Scientist: The surface this binder covers belongs to a DUF732 domain-containing protein from Mycobacteriaceae. It is mostly helical, with a nonpolar strip, several acidic side chains and a few loop residues at its edges. The binder is an antibody Fv, numbered sequentially along each chain.

Target sequence: MAHIGIRSKVSRHLRRLVSASILTASVFGAATAVQPPRAVAVPGPEIEYTYDVMVRRHYDFPGNDAIGYGFAICDKVSRGEPYASVMGDVKADVLPNDEFAANYLVSNAVGILCPAQIWQLRSSAAGYRPPAG

Starting VH and VL: VH: DVQLQESGPSLVKPSQTLSLTCSVTGDSSEYSLRSWIRKFPGNRLEYMGYVIYGTKINYNPSLKSRISITRDTSKNQYYLDLNSVTTEDTATYYCANLSSGYWGQGTLVTVSA VL: DIVLTQSPATLSVTPGNSVSLSCRASQSIGDALHWYQQKSHESPRLLIKYTDIRESGIPSRFRGRGRGTRFRLSINSVETEDFGMYFCQQGYSYPLTFGGGTKLEIK

In silico complex, binder last:
Amino acid sequence: MAHIGIRSKVSRHLRRLVSASILTASVFGAATAVQPPRAVAVPGPEIEYTYDVMVRRHYDFPGNDAIGYGFAICDKVSRGEPYASVMGDVKADVLPNDEFAANYLVSNAVGILCPAQIWQLRSSAAGYRPPAG
Amino acid sequence: DVQLQESGPSLVKPSQTLSLTCSVTGDSSEYSLRSWIRKFPGNRLEYMGYVIYGTKINYNPSLKSRISITRDTSKNQYYLDLNSVTTEDTATYYCANLSSGYWGQGTLVTVSA
Amino acid sequence: DIVLTQSPATLSVTPGNSVSLSCRASQSIGDALHWYQQKSHESPRLLIKYTDIRESGIPSRFRGRGRGTRFRLSINSVETEDFGMYFCQQGYSYPLTFGGGTKLEIK
Repeated sequence: MAHIGIRSKVSRHLRRLVSASILTASVFGAATAVQPPRAVAVPGPEIEYTYDVMVRRHYDFPGNDAIGYGFAICDKVSRGEPYASVMGDVKADVLPNDEFAANYLVSNAVGILCPAQIWQLRSSAAGYRPPAG
Repeated sequence: DVQLQESGPSLVKPSQTLSLTCSVTGDSSEYSLRSWIRKFPGNRLEYMGYVIYGTKINYNPSLKSRISITRDTSKNQYYLDLNSVTTEDTATYYCANLSSGYWGQGTLVTVSA
Repeated sequence: DIVLTQSPATLSVTPGNSVSLSCRASQSIGDALHWYQQKSHESPRLLIKYTDIRESGIPSRFRGRGRGTRFRLSINSVETEDFGMYFCQQGYSYPLTFGGGTKLEIK
């Protein structure tokens, strides 16, 4: 089981490993099943995703709509569009359009907004090689 | 050049359902976050909720038993239904995409006998 | 719910002078604090997202700063079109919440 998250530095479930690549995820911390969580609010997935791609990386999205773009990625993956095709779409649409930026965006979108689809993304990413340019 | 426009009745009686439509024009994406926000007399703003891609929803817990936000992608519209209204629901209602920062002009709805 | 407290409630300023508006959160929200302007008979306009990132088309005289629970919006050399209401909004956790607003008015 994997729990992946990247967001504010306050301790939480983390899903940061999606951004390194589609390779692996780390699960941190045991569940706090016993005592009540204090009134520490946790960000919603849309908020966490937006922080990573807008604040940490400063990506520039069509229509200034990072959340909409991220869910479009989720839909593409759920319909079976392979990683290489999704990467190509992102490089055409989003600035900066390099391999790192595209992978970071795709990994964060799927890992945070639609984690149930991680398996499809990983399956199609096996053996991926960046285009020669 | 994305535009959002609210429409619906300006007067609703207590205990009835308030129903509003947001029409989206311009560069629209069916994956955009579709939210409703209202502004009470005295300038207090309240996030009501959103619907997004598929049927993902998030409602303000204070409204959860009374609110429904739905969409019709073929018309590029989304809707607010707020049940069992009282005079305390009198407000200006806005549709908005809080990710992109686009807001409609707002529509005043008065709840009065 | 995360409560945002804005101060002052009203701020009177002569055009050309600079002002600073305060927003305080009831718990840490990192830098997930956004600022809106609303002029009479208009919808809210997003000015600054994530504490200090100006939206496209927003003049550089608007600057945000802060982190955690304390945030400020500065307006250097206030212009006549700047008068109106200013709201902060936290985008950290649901439900999203707004401050009570600061009215910026001509002195």

What holds them together?

Colleague: First, a caution: every structure and every outcome discussed here is a computational prediction, not a measurement from an assay. In the model, VH Tyr31 lies on target Phe71 and hydrogen-bonds to target Asp75, while VH Ser32, Asn97 and Ser99 reach target Asp65. VL Tyr50 covers target Thr50, Tyr51 and Val55. VH Tyr50 and VL Tyr94 both hydrogen-bond to target Glu46.

Scientist: Take VL Tyr50, in CDR-L2. What does the edit p.Tyr50Gln in VL do?

Colleague: The modelled interface deteriorates badly, so the starting design remains the current lead. Tyr50 rests against target Thr50, Tyr51 and Val55; the model cannot place Gln50 reliably. Glutamine is polar and has no aromatic ring, which probably costs cover over this largely nonpolar patch.

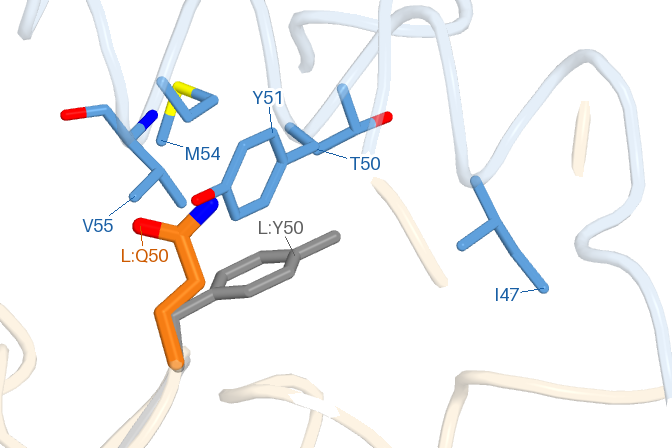
VL p.Tyr50Gln laid onto the earlier pose, with the old side chain in gray, the new one in orange and target residues including Thr50, Tyr51 and Val55 in blue. Throughout, dashed lines are the polar contacts of just the one model drawn; the description keeps to bonds found in a majority of the models.

Scientist: Now two VH edits together, p.Leu33Phe/p.Asn97Tyr, in CDR-H1 and CDR-H3. How does that design fare?

Colleague: Its modelled interface deteriorates heavily, and the current lead stays in place. Before the edits, VH Leu33 sits against target Ile67 and VH Asn97 hydrogen-bonds to target Asp65. Neither replacement gets a trustworthy position. Both new side chains are larger, so crowding is a plausible cause, but this design cannot say which edit does the harm.

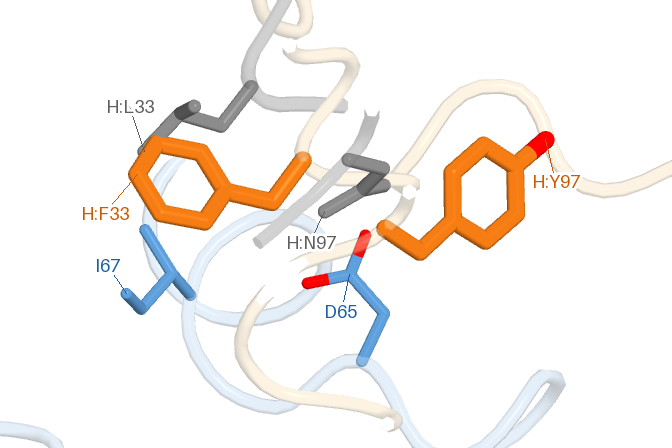
VH p.Leu33Phe/p.Asn97Tyr beside target Asp65 and Ile67.

Scientist: VL Tyr94, in CDR-L3, touches target Gly44 and Ile47 and hydrogen-bonds to target Glu46. What about p.Tyr94Glu there?

Colleague: That edit makes the modelled interface deteriorate, clearly though not drastically, and it is not kept. Glu94 has no dependable placement, so none of the tyrosine's contacts can be counted on. The likely problem is charge: the edit sets an acidic side chain near the target's own acidic Glu46.

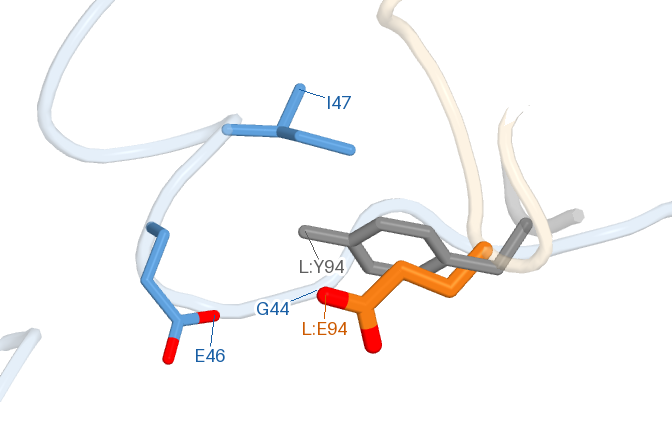
VL p.Tyr94Glu near target Gly44, Glu46 and Ile47.

Scientist: Back to VH Leu33, this time alone, as p.Leu33Lys. Does the interface tolerate it?

Colleague: No, the modelled interface deteriorates sharply, and the current lead is unchanged. Leu33 makes a nonpolar contact with target Ile67, and the model finds no reliable position for Lys33. A positive charge is a poor match for isoleucine, which may be reason enough. Here the loss does belong to position 33, since nothing else changes.

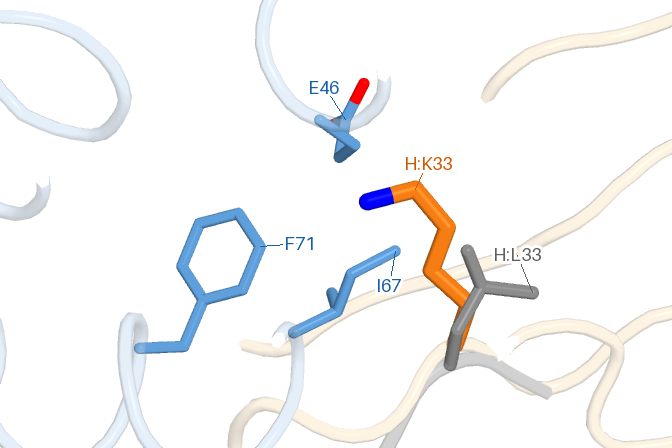
VH p.Leu33Lys laid onto the earlier pose, with target Glu46, Ile67 and Phe71.

Scientist: In CDR-H3, VH Ser99 hydrogen-bonds to target Asp65 and to the backbone of target Ile67. What follows from p.Ser99Asn?

Colleague: The modelled interface holds about level, so the edit is not carried forward. Asn99 still touches target Ile67, and its side chain bonds to the backbone of target Ala66 and Ile67, but the link to target Asp65 goes. VH Asn97 loses its bond to Asp65 too, while VL Tyr92 gains one to the backbone of target Ala41. Serine and asparagine are both small and polar, so gains and losses may roughly cancel.

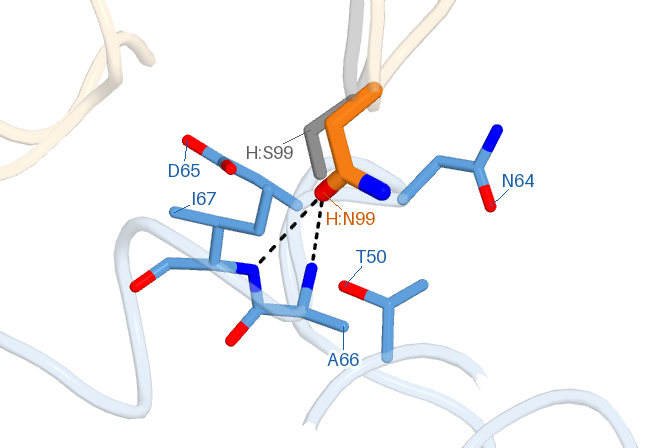
VH p.Ser99Asn near target Asp65, Ala66 and Ile67.

Scientist: Next, one edit in each chain: VH p.Tyr53Ser in CDR-H2 with VL p.Tyr92Phe in CDR-L3. Where does that land?

Colleague: The modelled interface shows no real change, and the current lead stands. VH Tyr53 leans on target Phe71, whereas Ser53 has no lasting contact with the target. VL Phe92 keeps target Pro43 but loses Ala41. Phenylalanine retains the aromatic ring, which may be why part of that contact survives. With two edits at once, a small gain from one could hide a small loss from the other.

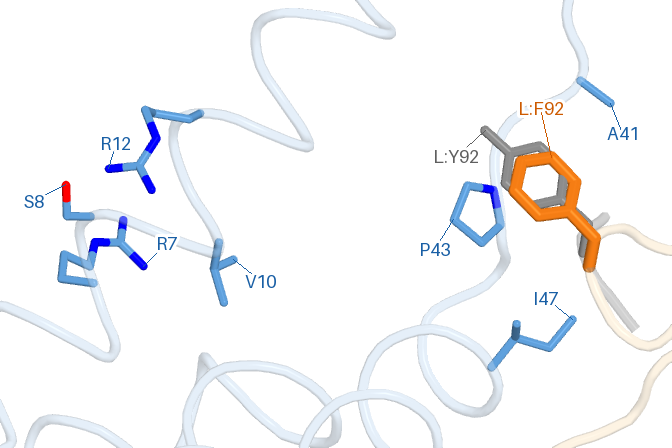
The VL p.Tyr92Phe edit, with target Ala41, Pro43 and Ile47 among the residues shown.

Scientist: VH Ser100, also in CDR-H3, bonds through its backbone to target Asn64 and rests against target Asp65. What if it becomes p.Ser100Gly?

Colleague: The modelled interface deteriorates, by a plain margin, and serine stays. Gly100 cannot be placed with confidence, so both contacts are in doubt. Glycine has no side chain to cover target Asp65, which may account for part of the loss.

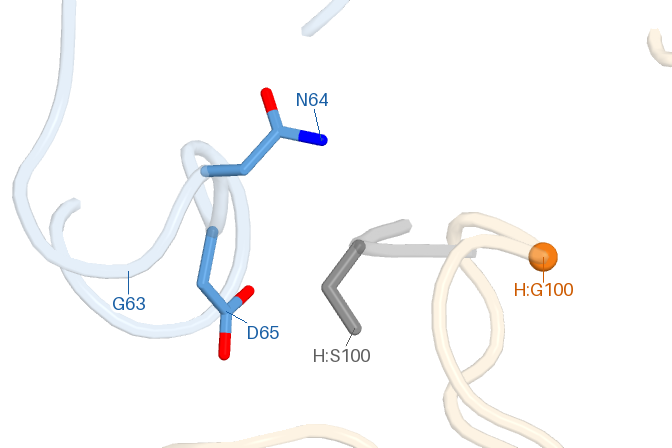
VH p.Ser100Gly laid onto the earlier pose, with target Gly63, Asn64 and Asp65.

Scientist: VL Tyr50 again, now with a nonpolar replacement, p.Tyr50Val. Is that any different?

Colleague: It is another large deterioration of the modelled interface, and the tyrosine is retained. Val50 has no reliable position over target Thr50, Tyr51 and Val55. Valine is nonpolar, so polarity cannot be the whole story with glutamine. What both replacements lack is the aromatic ring, and that is the likelier common cause.

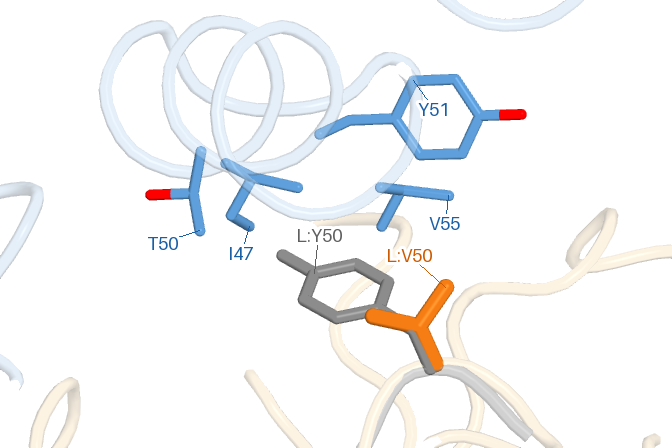
VL p.Tyr50Val laid onto the earlier pose, with target Thr50, Tyr51 and Val55.

Scientist: Now a pair of edits in the two CDR2 loops: VH p.Ile52Val with VL p.Ile53Met. What happens?

Colleague: The modelled interface improves, and both edits enter the current lead. VH Val52 still rests on target Phe71, as Ile52 does. VL Ile53 touches target Val55, while Met53 makes only a glancing contact with target Met54, and VL Asp31 lets go of target Tyr51. The listed contacts therefore do not explain the gain, and neither edit can claim it alone.

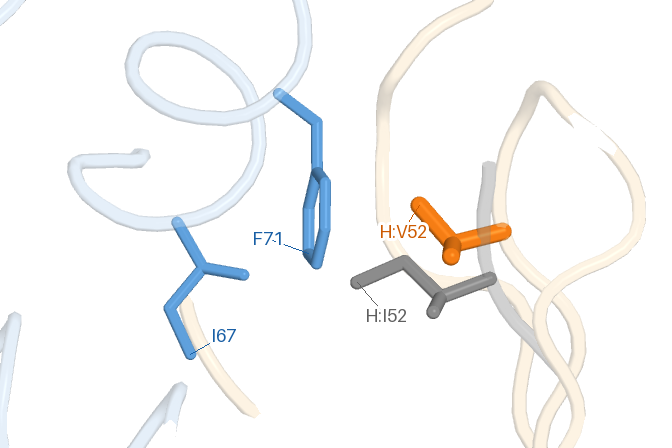
The VH p.Ile52Val edit beside target Ile67 and Phe71.

Scientist: On that new lead, consider VH p.Tyr31Phe with VL p.Tyr50Met. How do they do?

Colleague: Badly: the modelled interface deteriorates by a wide margin, and neither is kept. VH Tyr31 covers target Gly68, Phe71 and Ala72 and hydrogen-bonds to target Asp75; phenylalanine has no hydroxyl for that bond. VL Met50, like the earlier replacements there, lacks the ring. Neither new residue is placed reliably, and the blame cannot be divided between them.

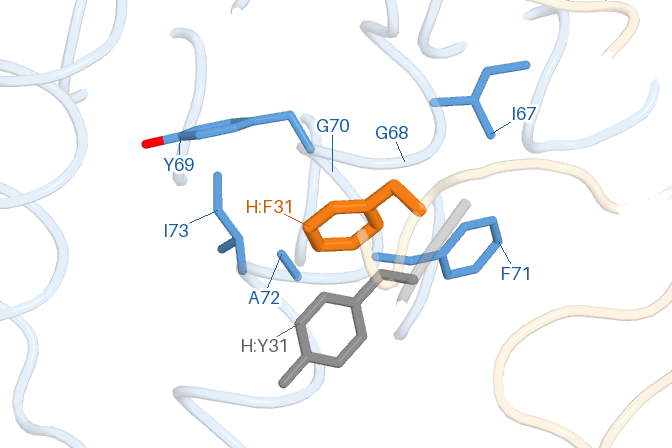
VH p.Tyr31Phe laid onto the earlier pose, with target Gly68, Phe71 and Ala72 among the residues shown.

Scientist: VH Tyr50, in CDR-H2, hydrogen-bonds to target Glu46. What does p.Tyr50Leu do?

Colleague: The modelled interface plainly deteriorates, so the tyrosine remains. Leu50 has no stable contact with the target, and the whole pose shifts. VH Tyr53 picks up target Phe71, but that does not make up the difference. Leucine cannot form a side-chain hydrogen bond with the acidic Glu46, which probably matters here.

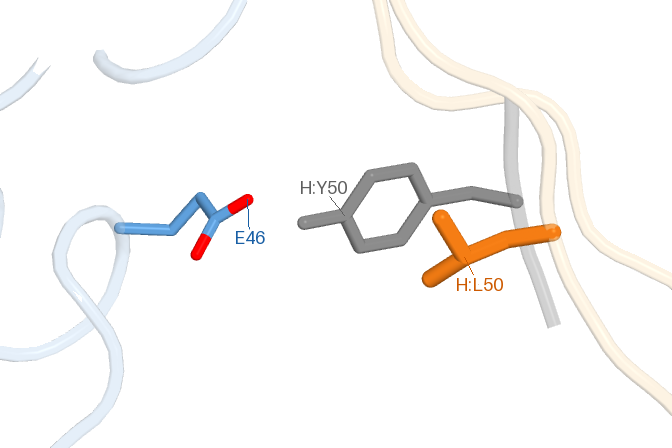
VH p.Tyr50Leu near target Glu46.

Scientist: VH Ser100 once more, as p.Ser100Ala. What is the result?

Colleague: This time the modelled interface improves, and Ala100 joins the current lead. Its backbone bonds to target Asn64, and it still rests against target Asp65. VH Tyr53 gains target Phe71, and VH Tyr102 bonds to the backbone of target Gly63. VH Ser99 loses its bonds to target Asp65 and Ile67. Alanine keeps a small side chain without a hydroxyl, so the hydroxyl seems dispensable here.

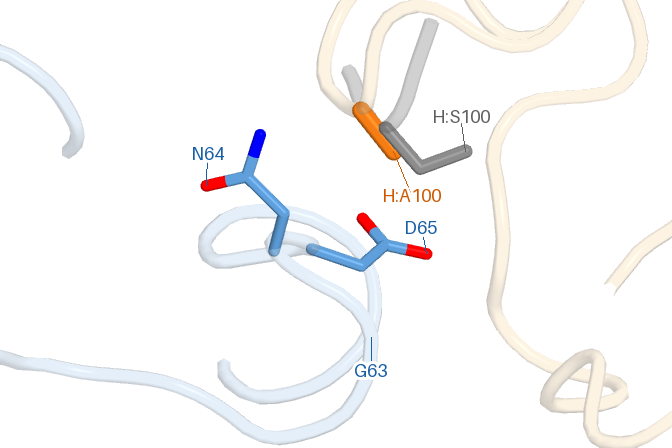
VH p.Ser100Ala with target Gly63, Asn64 and Asp65.

Scientist: VL Gln27, in CDR-L1, only grazes target Ala41. What does p.Gln27Tyr change?

Colleague: The modelled interface improves again, and the edit is carried forward. The contacts offer no explanation, because Tyr27 has no lasting hold on the target. Any cause is indirect or simply not visible in this model.

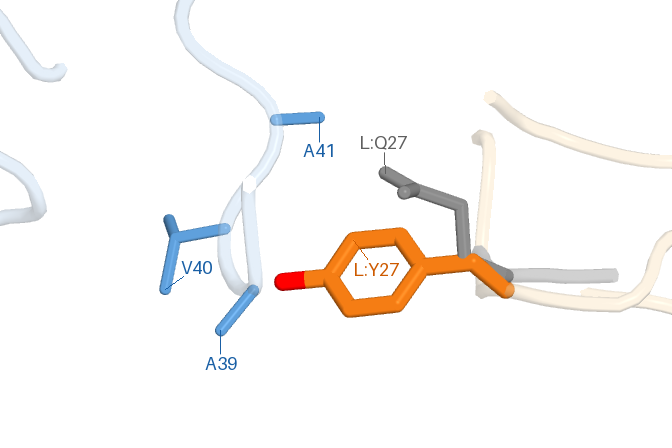
VL p.Gln27Tyr near target Ala39, Val40 and Ala41.

Scientist: Then VH p.Tyr102Ser, in CDR-H3, together with VL p.Tyr27Trp. Does the current lead give way?

Colleague: It does not; the modelled interface deteriorates clearly. VH Tyr102 bonds to the backbone of target Gly63, and the smaller Ser102 makes no steady contact. VH Ser99 regains target Asp65, without rescuing the design. VL residue 27 lacks firm contact either way. Losing the Gly63 bond is a reasonable suspect, though the paired edit leaves that unproven.

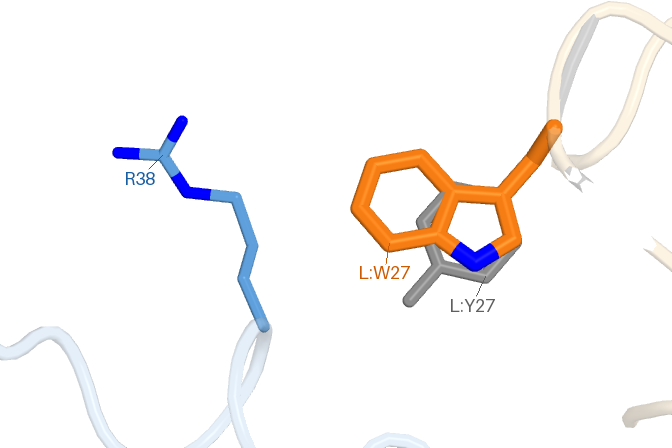
The VL p.Tyr27Trp edit, with the old binder laid onto the new pose, near target Arg38.

Scientist: So which design is best overall?

Colleague: The one carrying VH p.Ile52Val/p.Ser100Ala and VL p.Gln27Tyr/p.Ile53Met. Its modelled interface is far better than the starting one, although confidence in its predicted contacts is only moderate.

Final VH and VL: VH: DVQLQESGPSLVKPSQTLSLTCSVTGDSSEYSLRSWIRKFPGNRLEYMGYVVYGTKINYNPSLKSRISITRDTSKNQYYLDLNSVTTEDTATYYCANLSAGYWGQGTLVTVSA VL: DIVLTQSPATLSVTPGNSVSLSCRASYSIGDALHWYQQKSHESPRLLIKYTDMRESGIPSRFRGRGRGTRFRLSINSVETEDFGMYFCQQGYSYPLTFGGGTKLEIK

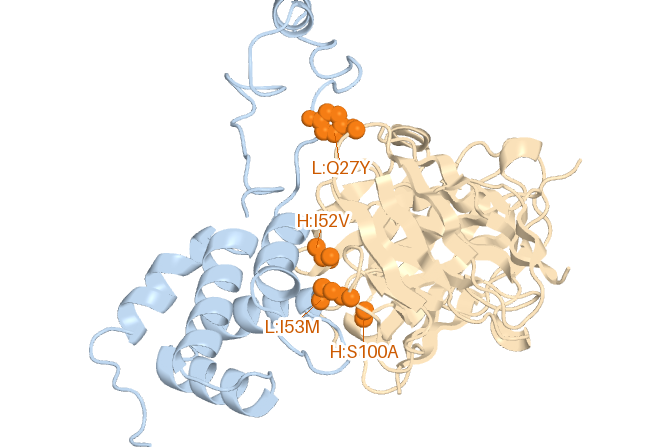
The whole final complex, with the target in pale blue, the binder in pale orange and the side chains that differ from the start as orange spheres.

Scientist: What does this target want from a binder, then?

Colleague: The predictions favor an aromatic side chain at VL 50, over target Thr50 and Val55: glutamine and valine each fail there alone, and methionine fails in a pair. They favor tyrosine at VH 50, facing target Glu46, and at VL 94, where an acidic residue should be avoided. VH 33 suits leucine against target Ile67; lysine is a poor choice, and phenylalanine is doubtful, having been tried only in a pair.

At VH 100, beside target Asp65, alanine improves on serine, while glycine falls short of it. VH 52 can be valine against target Phe71, and VH 99 tolerates serine or asparagine. Keeping VH Tyr31, near target Phe71 and Asp75, and VH Tyr102, by target Gly63, looks prudent, but both were changed only alongside other edits. The predicted gain from tyrosine at VL 27 is worth keeping, without a contact to explain it.